The starting design is a 74-residue minibinder whose three helices lie against a largely helical face of a nucleotide pyrophosphohydrolase from Halobacteria. Structures and binding outcomes alike are computed here, and none has been measured.

Target sequence: MNEQDKVASFVQEHEMESPPTYRLLDVVSELGEVAKDAAESTDYGSSPEEVNIASDEIGDVLFSLLALAEATEIDAGEALEEAMAKYDERIADSGTPSSGN

Starting binder sequence: MKEEIRKEYKENYKKIQDLKDEVELVLKMHAEGSPEEKKAADEFVESGKVKEILKQFLELVKKNAELLRILEKQ

Modelled complex:
């Protein structure tokens, strides 16, 4: 995945290598920031239709996930394709003719 | 009804932020800490607490997403 290669280069250039467990903690931290955006933008549930997540928080989550994928030697692009194929199977199964077994 | 759901949302949100703060402290100790602090961060990670934090964090986030969806429909 091209974006994953950019993250890997950034990590190497800045000597930010980290064990997979710490990368997982990074993901938890960034998702906590997304939860903060959701809570603040909705006034803690008072205005649920006004949920808004800042684009830089999306970027931070994406960075942390790609760094985790790199640290665990997973190709995130292939993982995404596998997940989408699984979602397609769920959709196809629900649309399968009832007599098909 | 809505008032009770909002109260639960706020209580869960506080717990989510407490877990985030704990994780951020560990990350800071690892990245910027003294040798003693880096060692303490490693011990935290090796103790199995990451698994417990992840489990609690995911449960709370999923619950609050559900509560927000319920509030939106009402």
């Amino acid at each position: 995945m091209n974006e994953q290669d950019k993250v890997a280069s950034f990590v190497q250039e800045h000597e930010m290598e980290s064990p997979p467990t710490y990368r997982l903690l990074d993901v938890v931290s960034e998702l906590g920031e997304v939860a903060k955006d959701a809570a603040e933008s909705t006034d803690y549930g008072s205005s649920p239709e006004e949920v808004n997540i800042a684009s830089d928080e999306i970027g931070d989550v994406l960075f942390s996930l790609l760094a985790l994928a790199e640290a665990t030697e997973i190709d995130a692009g292939e993982a995404l394709e596998e997940a989408m194929a699984k979602y397609d199977e769920r959709i196809a199964d629900s649309g399968t003719p009832s007599s098909g077994n | 009804m809505k008032e009770e759901i909002r109260k639960e949302y706020k209580e869960n949100y506080k717990k989510i932020q407490d877990l985030k703060d704990e994780v951020e402290l560990v990350l800071k100790m690892h990245a910027e800490g003294s040798p003693e602090e880096k060692k303490a961060a490693d011990e935290f990670v090796e103790s199995g607490k990451v698994k417990e934090i992840l489990k609690q964090f995911l449960e709370l986030v999923k619950k609050n997403a559900e509560l927000l969806r319920i509030l939106e429909k009402q």

The binder's first helix runs along the site, placing Tyr9 and Tyr13 on target Ala39 and Tyr44, and Lys20 in a salt bridge with target Glu33. The second helix meets target Tyr22. The third sets Phe57 on target Val28, Leu31 and Gly32, then continues to the loop carrying target Pro48.

Each mutant is built from the best design so far, the template, and compared with it. Residues belong to the binder unless marked as the target's.

With V23N and E24K, predicted affinity falls far below the starting template's. Val23 packs against target Leu25, whereas the polar Asn23 only grazes that area. Lys24 turns a like-charge approach to target Glu33 into a salt bridge, but gives up the hydrogen bond from Glu24 to target Ser29. Lys20 also ends up near the positive target Lys36. Either replacement could be responsible, and a new salt bridge is evidently no guarantee of a gain.

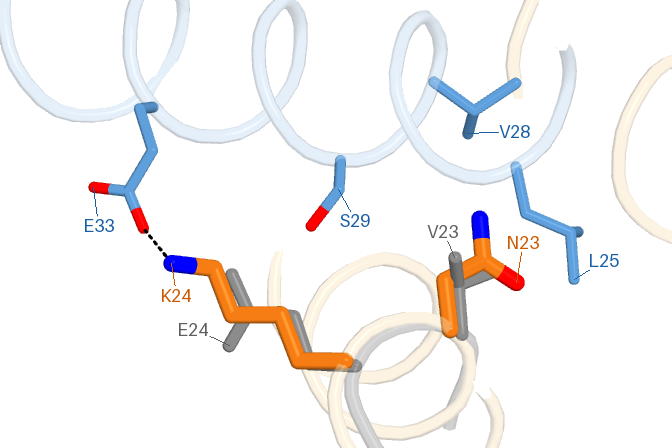
V23N and E24K beside target Leu25, Val28, Ser29 and Glu33, with old side chains gray, new ones orange and target residues blue. In every panel, a dashed line is a polar contact in that particular model; the text counts only contacts that most of the models share.

For the F57W mutant, we'd expect much weaker binding than the template's. Phe57 rests on target Val28, Leu31 and Gly32, but with tryptophan the binder cannot be placed reliably. Glycine leaves a shallow space on a helix that can seat a flat ring, and the larger indole may not fit it.

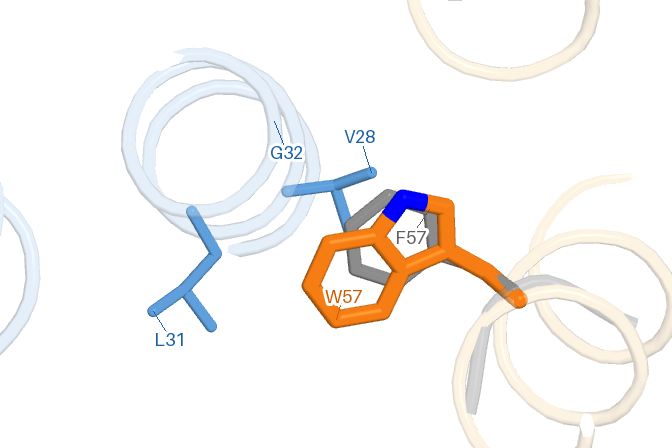
F57W with target Val28, Leu31 and Gly32.

Given V61L and E72A, the mutant is expected to surpass the template. Val61 has no consistent partner, while the longer Leu61 reaches target Leu31. Ala72 keeps the packing on target Pro48 and withdraws an acid from beside target Glu49. Added hydrophobic contact and reduced repulsion are both plausible causes. This mutant becomes the template.

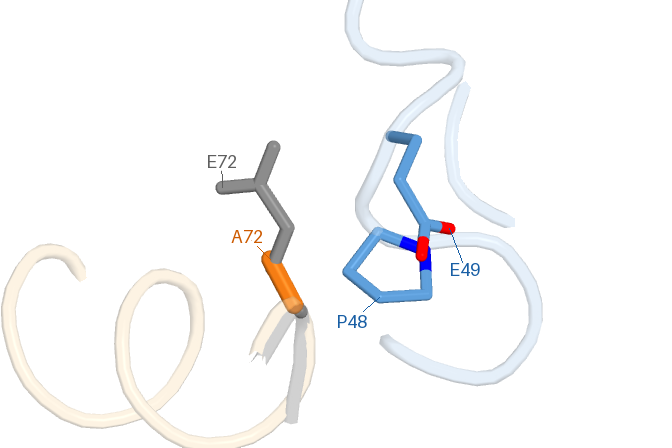
E72A with target Pro48 and Glu49.

Together, A41Y and A72F are predicted to hinder binding severely. In the template, the Ala41 backbone hydrogen-bonds to target Tyr22 and Ala72 touches target Pro48. The mutant yields no trustworthy arrangement of the complex, so crowding by one or both rings is only a guess.

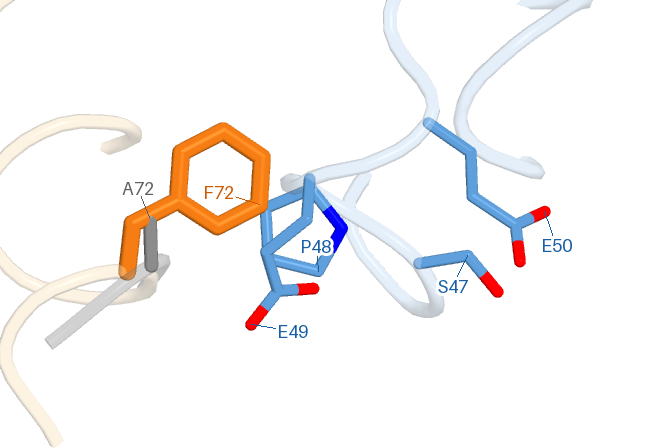
A72F, overlaid on the earlier design's pose, with target Ser47, Pro48, Glu49 and Glu50.

Carrying Y9L, the binder is predicted to engage the target far less readily. Tyr9 packs on target Ala39 and Tyr44, but Leu9 merely brushes target Tyr44 and Gly45. Leu68 also loses its hold on target Thr42 and Pro48. The ring's reach and broad face probably steady this whole end of the interface.

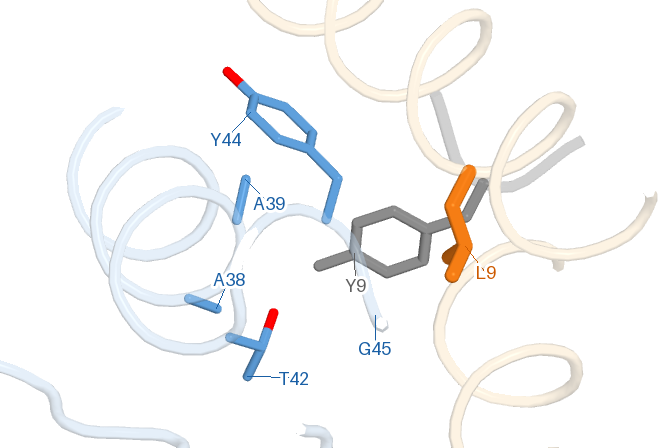
Y9L with target Ala39, Thr42, Tyr44 and Gly45.

Predicted affinity is maintained after D42E. Asp42 hydrogen-bonds to target Tyr22 through both backbone and side chain. Glu42 loses the backbone bond but keeps the other and packs on the ring, apparently an even trade. The template retains Asp42.

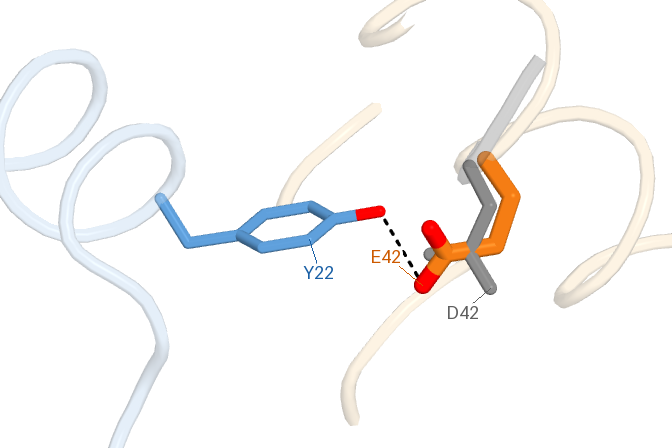
D42E with target Tyr22.

We'd expect the Y13F mutant to bind on par with the template. Phenylalanine packs on target Lys36, Ala39 and Tyr44 just as tyrosine does, suggesting that the hydroxyl adds little. Tyr13 stays.

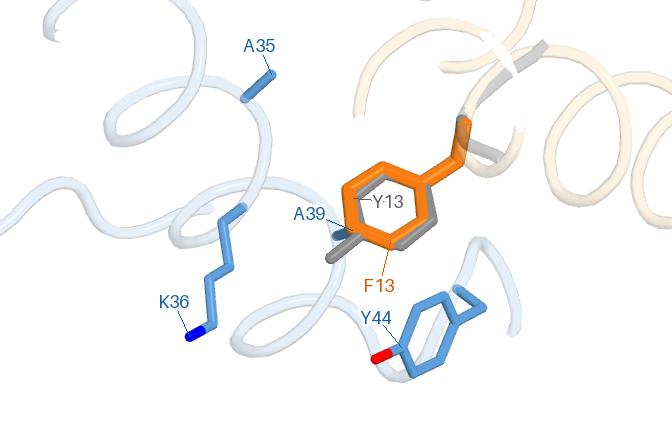
Y13F with target Lys36, Ala39 and Tyr44.

Given A41K, the mutant is expected to fall well short of the template. Lys41 hardly meets target Tyr22, and the backbone hydrogen bonds from positions 41 and 42 to that residue both disappear. Backbone bonds demand a close approach, which a long side chain may obstruct. That would also fit the earlier result with Tyr41.

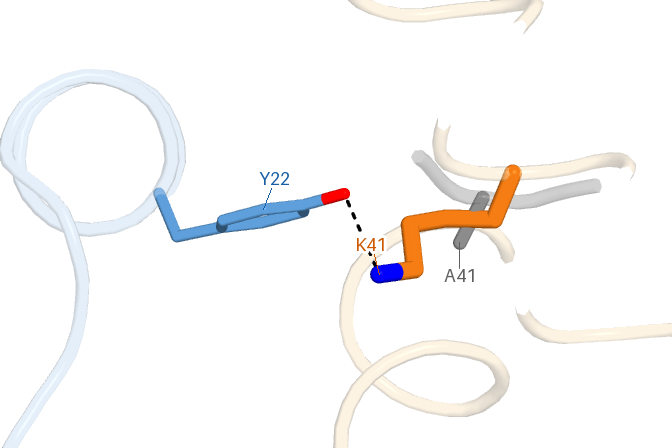
A41K with target Tyr22.

The E24D replacement is predicted to help binding. Asp24 preserves the hydrogen bond to target Ser29, and in this model the shorter side chain no longer brings its charge close to target Glu33. Keeping the bond while easing repulsion is a likely explanation. Asp24 joins the template.

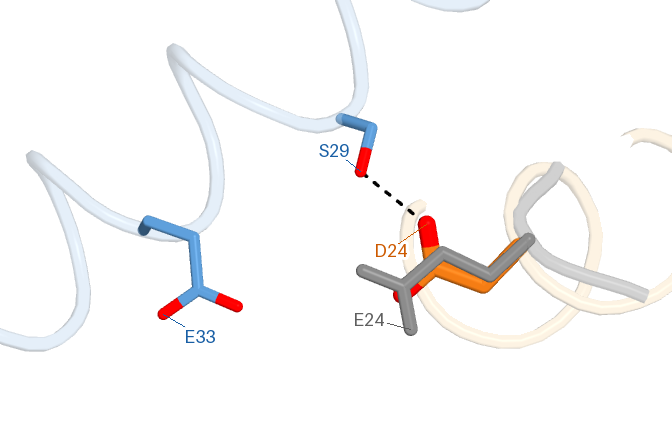
E24D with target Ser29 and Glu33.

With V45A, the binder is expected to engage the target as before. Alanine still packs on target Tyr22, so valine's extra methyl groups seem dispensable. The template is unchanged.

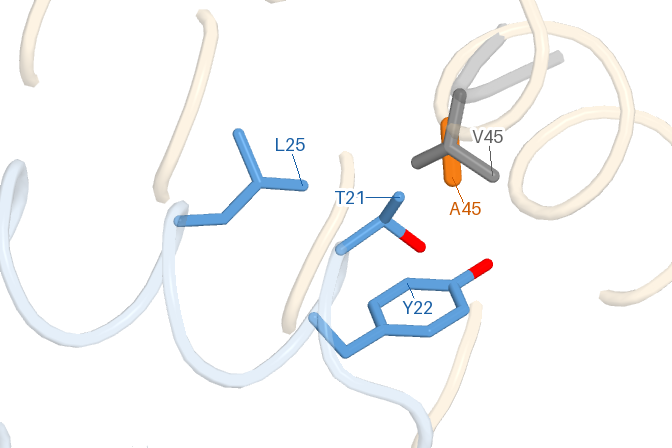
V45A with target Thr21, Tyr22 and Leu25.

Predicted affinity drops sharply following K20Q, D24E and A72Y. Gln20 hydrogen-bonds to target Glu33 and the backbone of target Ser29, but cannot reproduce the lysine's salt bridge. Glu24 again approaches target Glu33, undoing the previous improvement, and Tyr72 extends from target Pro48 to Glu49. The hydrogen bond from Gln17 to the backbone of target Gly32 also goes. Poorer charge matching may contribute, though the effects cannot be separated.

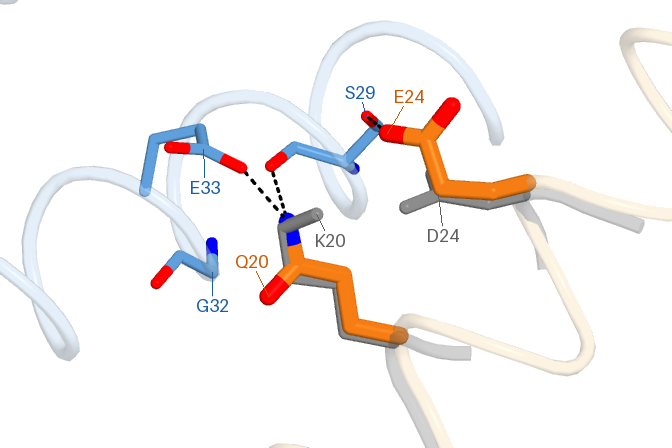
K20Q and D24E with target Ser29, Gly32 and Glu33.

For the L54A mutant, we'd expect binding comparable to the template's. Alanine still touches target Leu24, suggesting that leucine's bulk is unnecessary. Gln17 loses its bond to target Gly32 and Lys20 its packing on target Ser29, with no evident net cost. Leu54 is kept.

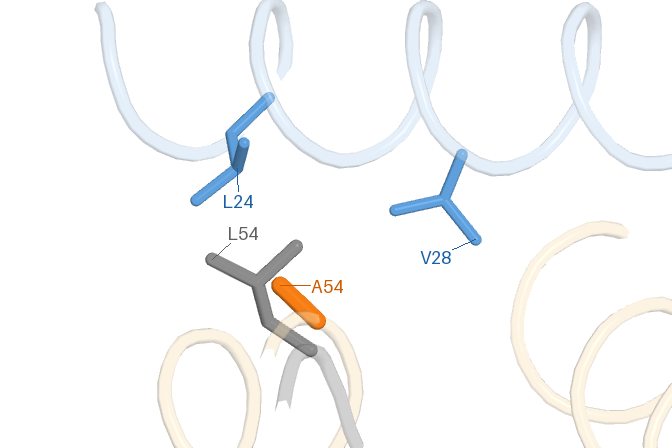
L54A with target Leu24 and Val28.

Given L27K and V45I, the mutant is expected to fall short of the template. Lys27 keeps leucine's packing on target Leu25 and Asp26 and adds a salt bridge to the latter. Ile45 spreads from target Tyr22 to Thr21 and Leu25, while Arg6 slips off target Ser46. These mostly richer contacts do not explain the decline. One possibility is that stripping water from a charged group at position 27 costs more than the bridge returns.

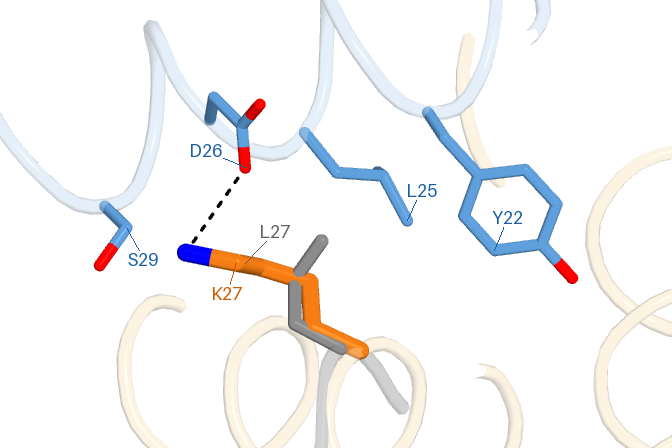
L27K with target Tyr22, Leu25, Asp26 and Ser29.

The pair K20R and L27Q is predicted to hinder binding. Arg20 retains the salt bridge to target Glu33 and hydrogen-bonds to the backbone of target Ser29. Gln27 stays on target Leu25 and trades packing on target Asp26 for a hydrogen bond. Position 27 may prefer a nonpolar side chain, although the arginine could also be at fault.

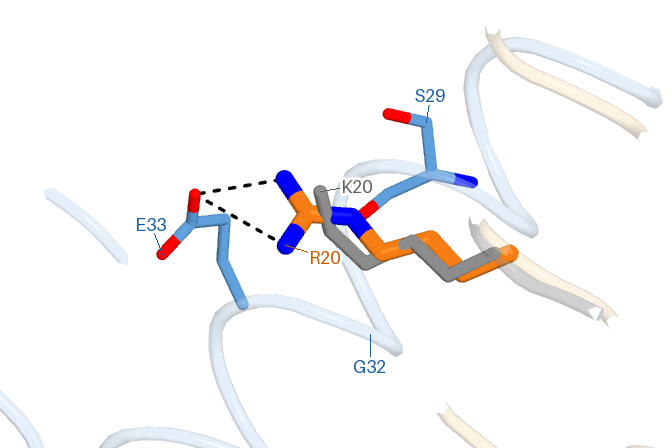
K20R with target Ser29, Gly32 and Glu33.

Carrying M1G, Q17M and V45A, the binder is predicted to engage the target more readily. Position 1 makes no lasting contact with either side chain. Met17 exchanges glutamine's bond to the backbone of target Gly32 for packing on target Lys36, whose hydrocarbon stem can suit methionine. Ala45 stays on target Tyr22, and Phe44 gains contact with target Leu25. Since V45A alone was neutral, the new packing may matter more, but no replacement can be singled out. All three enter the template.

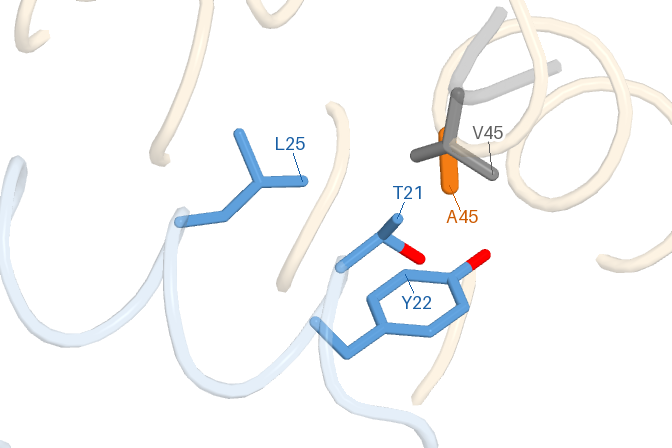
V45A with target Thr21, Tyr22 and Leu25.

Predicted affinity decreases following I16V, K20Y and L27R. Position 16 only skims target Ala35 before and after. Tyr20 keeps lysine's packing but reduces the salt bridge with target Glu33 to a hydrogen bond. Arg27 forms a salt bridge with target Asp26 and hydrogen-bonds to target Ser29, which Asp24 releases. Val50 gains target Leu24, but Phe44 and Leu61 lose target Leu25 and Leu31. The new polar contacts may come at the expense of more useful ones.

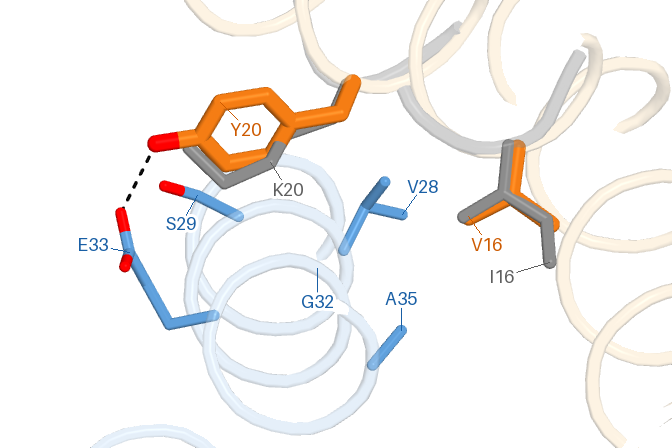
I16V and K20Y with target Ser29, Gly32, Glu33 and Ala35.

For the mutant with K2R and R6I, we'd expect binding to match the template's. Unlike Lys2, Arg2 reaches the target, hydrogen-bonding to the backbone of its Ser46. Ile6 keeps the packing on target Gly45 but loses target Ser46. The changes may offset each other, or this edge may matter little. Neither is adopted.

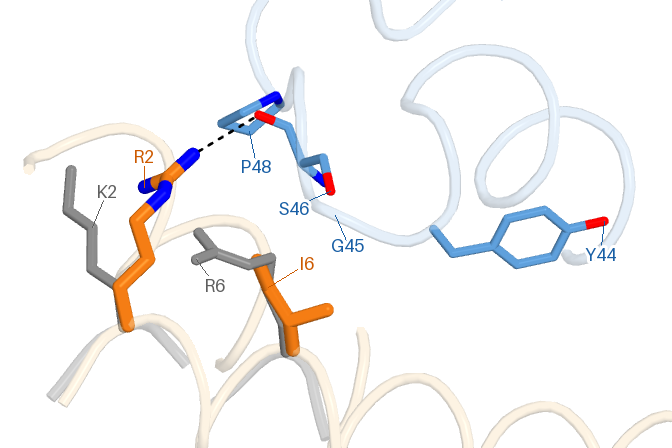
K2R and R6I with target Tyr44, Gly45, Ser46 and Pro48.

Given Y13H, the mutant is expected to equal the template. The smaller ring still packs on target Ala39 and Tyr44 but no longer on target Lys36, while Met17 picks up target Gly32. The position seems to accept a range of aromatic rings. The template keeps tyrosine.

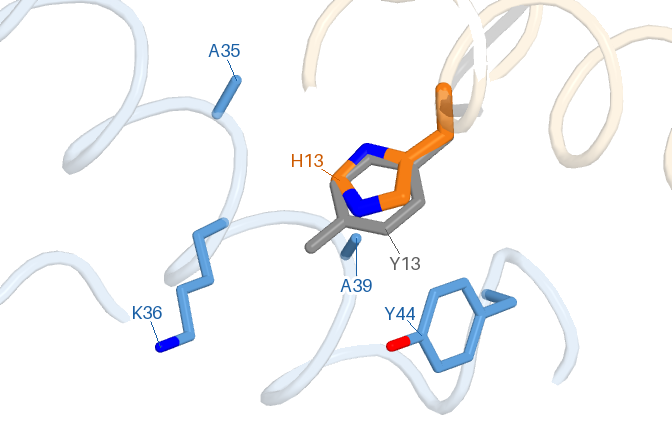
Y13H with target Lys36, Ala39 and Tyr44.

In combination, Y13H, V23A and D42E are predicted to be binding-neutral. His13 again gives up only target Lys36, Ala23 keeps valine's packing on target Leu25 and Val28, and Glu42 preserves the backbone and side-chain bonds to target Tyr22. Phe44 and Leu54 lose target Leu25 and Leu24, but Val26 and Val50 respectively take over, which may explain the balance. The template stands.

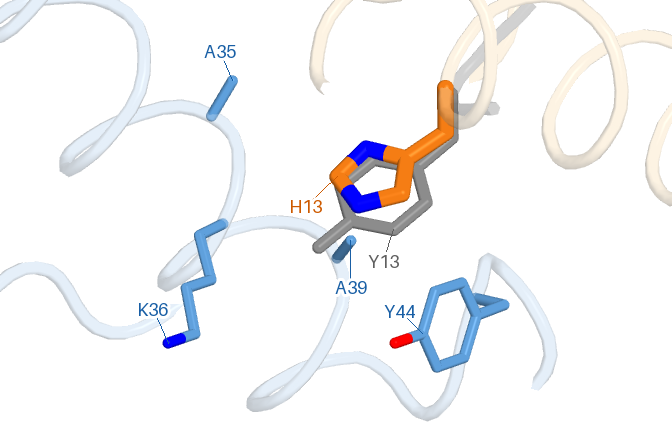
Y13H, from the triple mutant, with target Lys36, Ala39 and Tyr44.

The best design overall carries M1G, Q17M, E24D, V45A, V61L and E72A. Its predicted binding is far stronger than the starting design's, and its interface is modelled with confidence. Asp24 does lie near target Glu33 in this model, so any relief of repulsion is probably partial.

Final binder sequence: GKEEIRKEYKENYKKIMDLKDEVDLVLKMHAEGSPEEKKAADEFAESGKVKEILKQFLELLKKNAELLRILAKQ

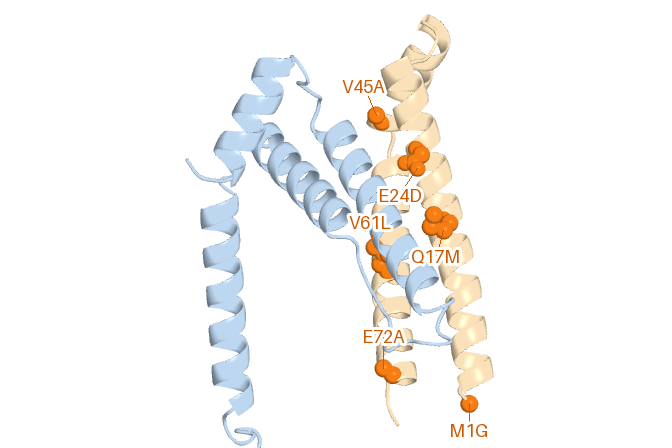
The final complex, with the target pale blue, the binder pale orange and side chains that differ from the start as orange spheres.

For this target, the predictions favor close nonpolar packing supported by well-placed polar bonds. The clearest preferences, each seen in a single replacement, are tyrosine over leucine at binder position 9 against target Ala39 and Tyr44, phenylalanine over tryptophan at 57 against target Val28, Leu31 and Gly32, alanine over lysine at 41 beside target Tyr22, and aspartate over glutamate at 24 for the bond to target Ser29.

With less certainty, because these positions changed alongside others, the predictions favor Lys20 opposite target Glu33, nonpolar residues at 23 and 27 over target Leu25, Met17 on target Lys36, Leu61 on target Leu31 and a small, uncharged residue at 72 by target Pro48. There is latitude for different rings at 13, either acid at 42, and alanine at 45 or 54.

The changes to avoid are added bulk where the helices approach the target closely, loss of the ring at 9, and polar side chains at 23 or 27. Every mutant that gains a salt bridge to target Asp26 or Glu33 is predicted to bind more weakly, so a new charge pair needs weighing against the packing and hydrogen bonds it may displace.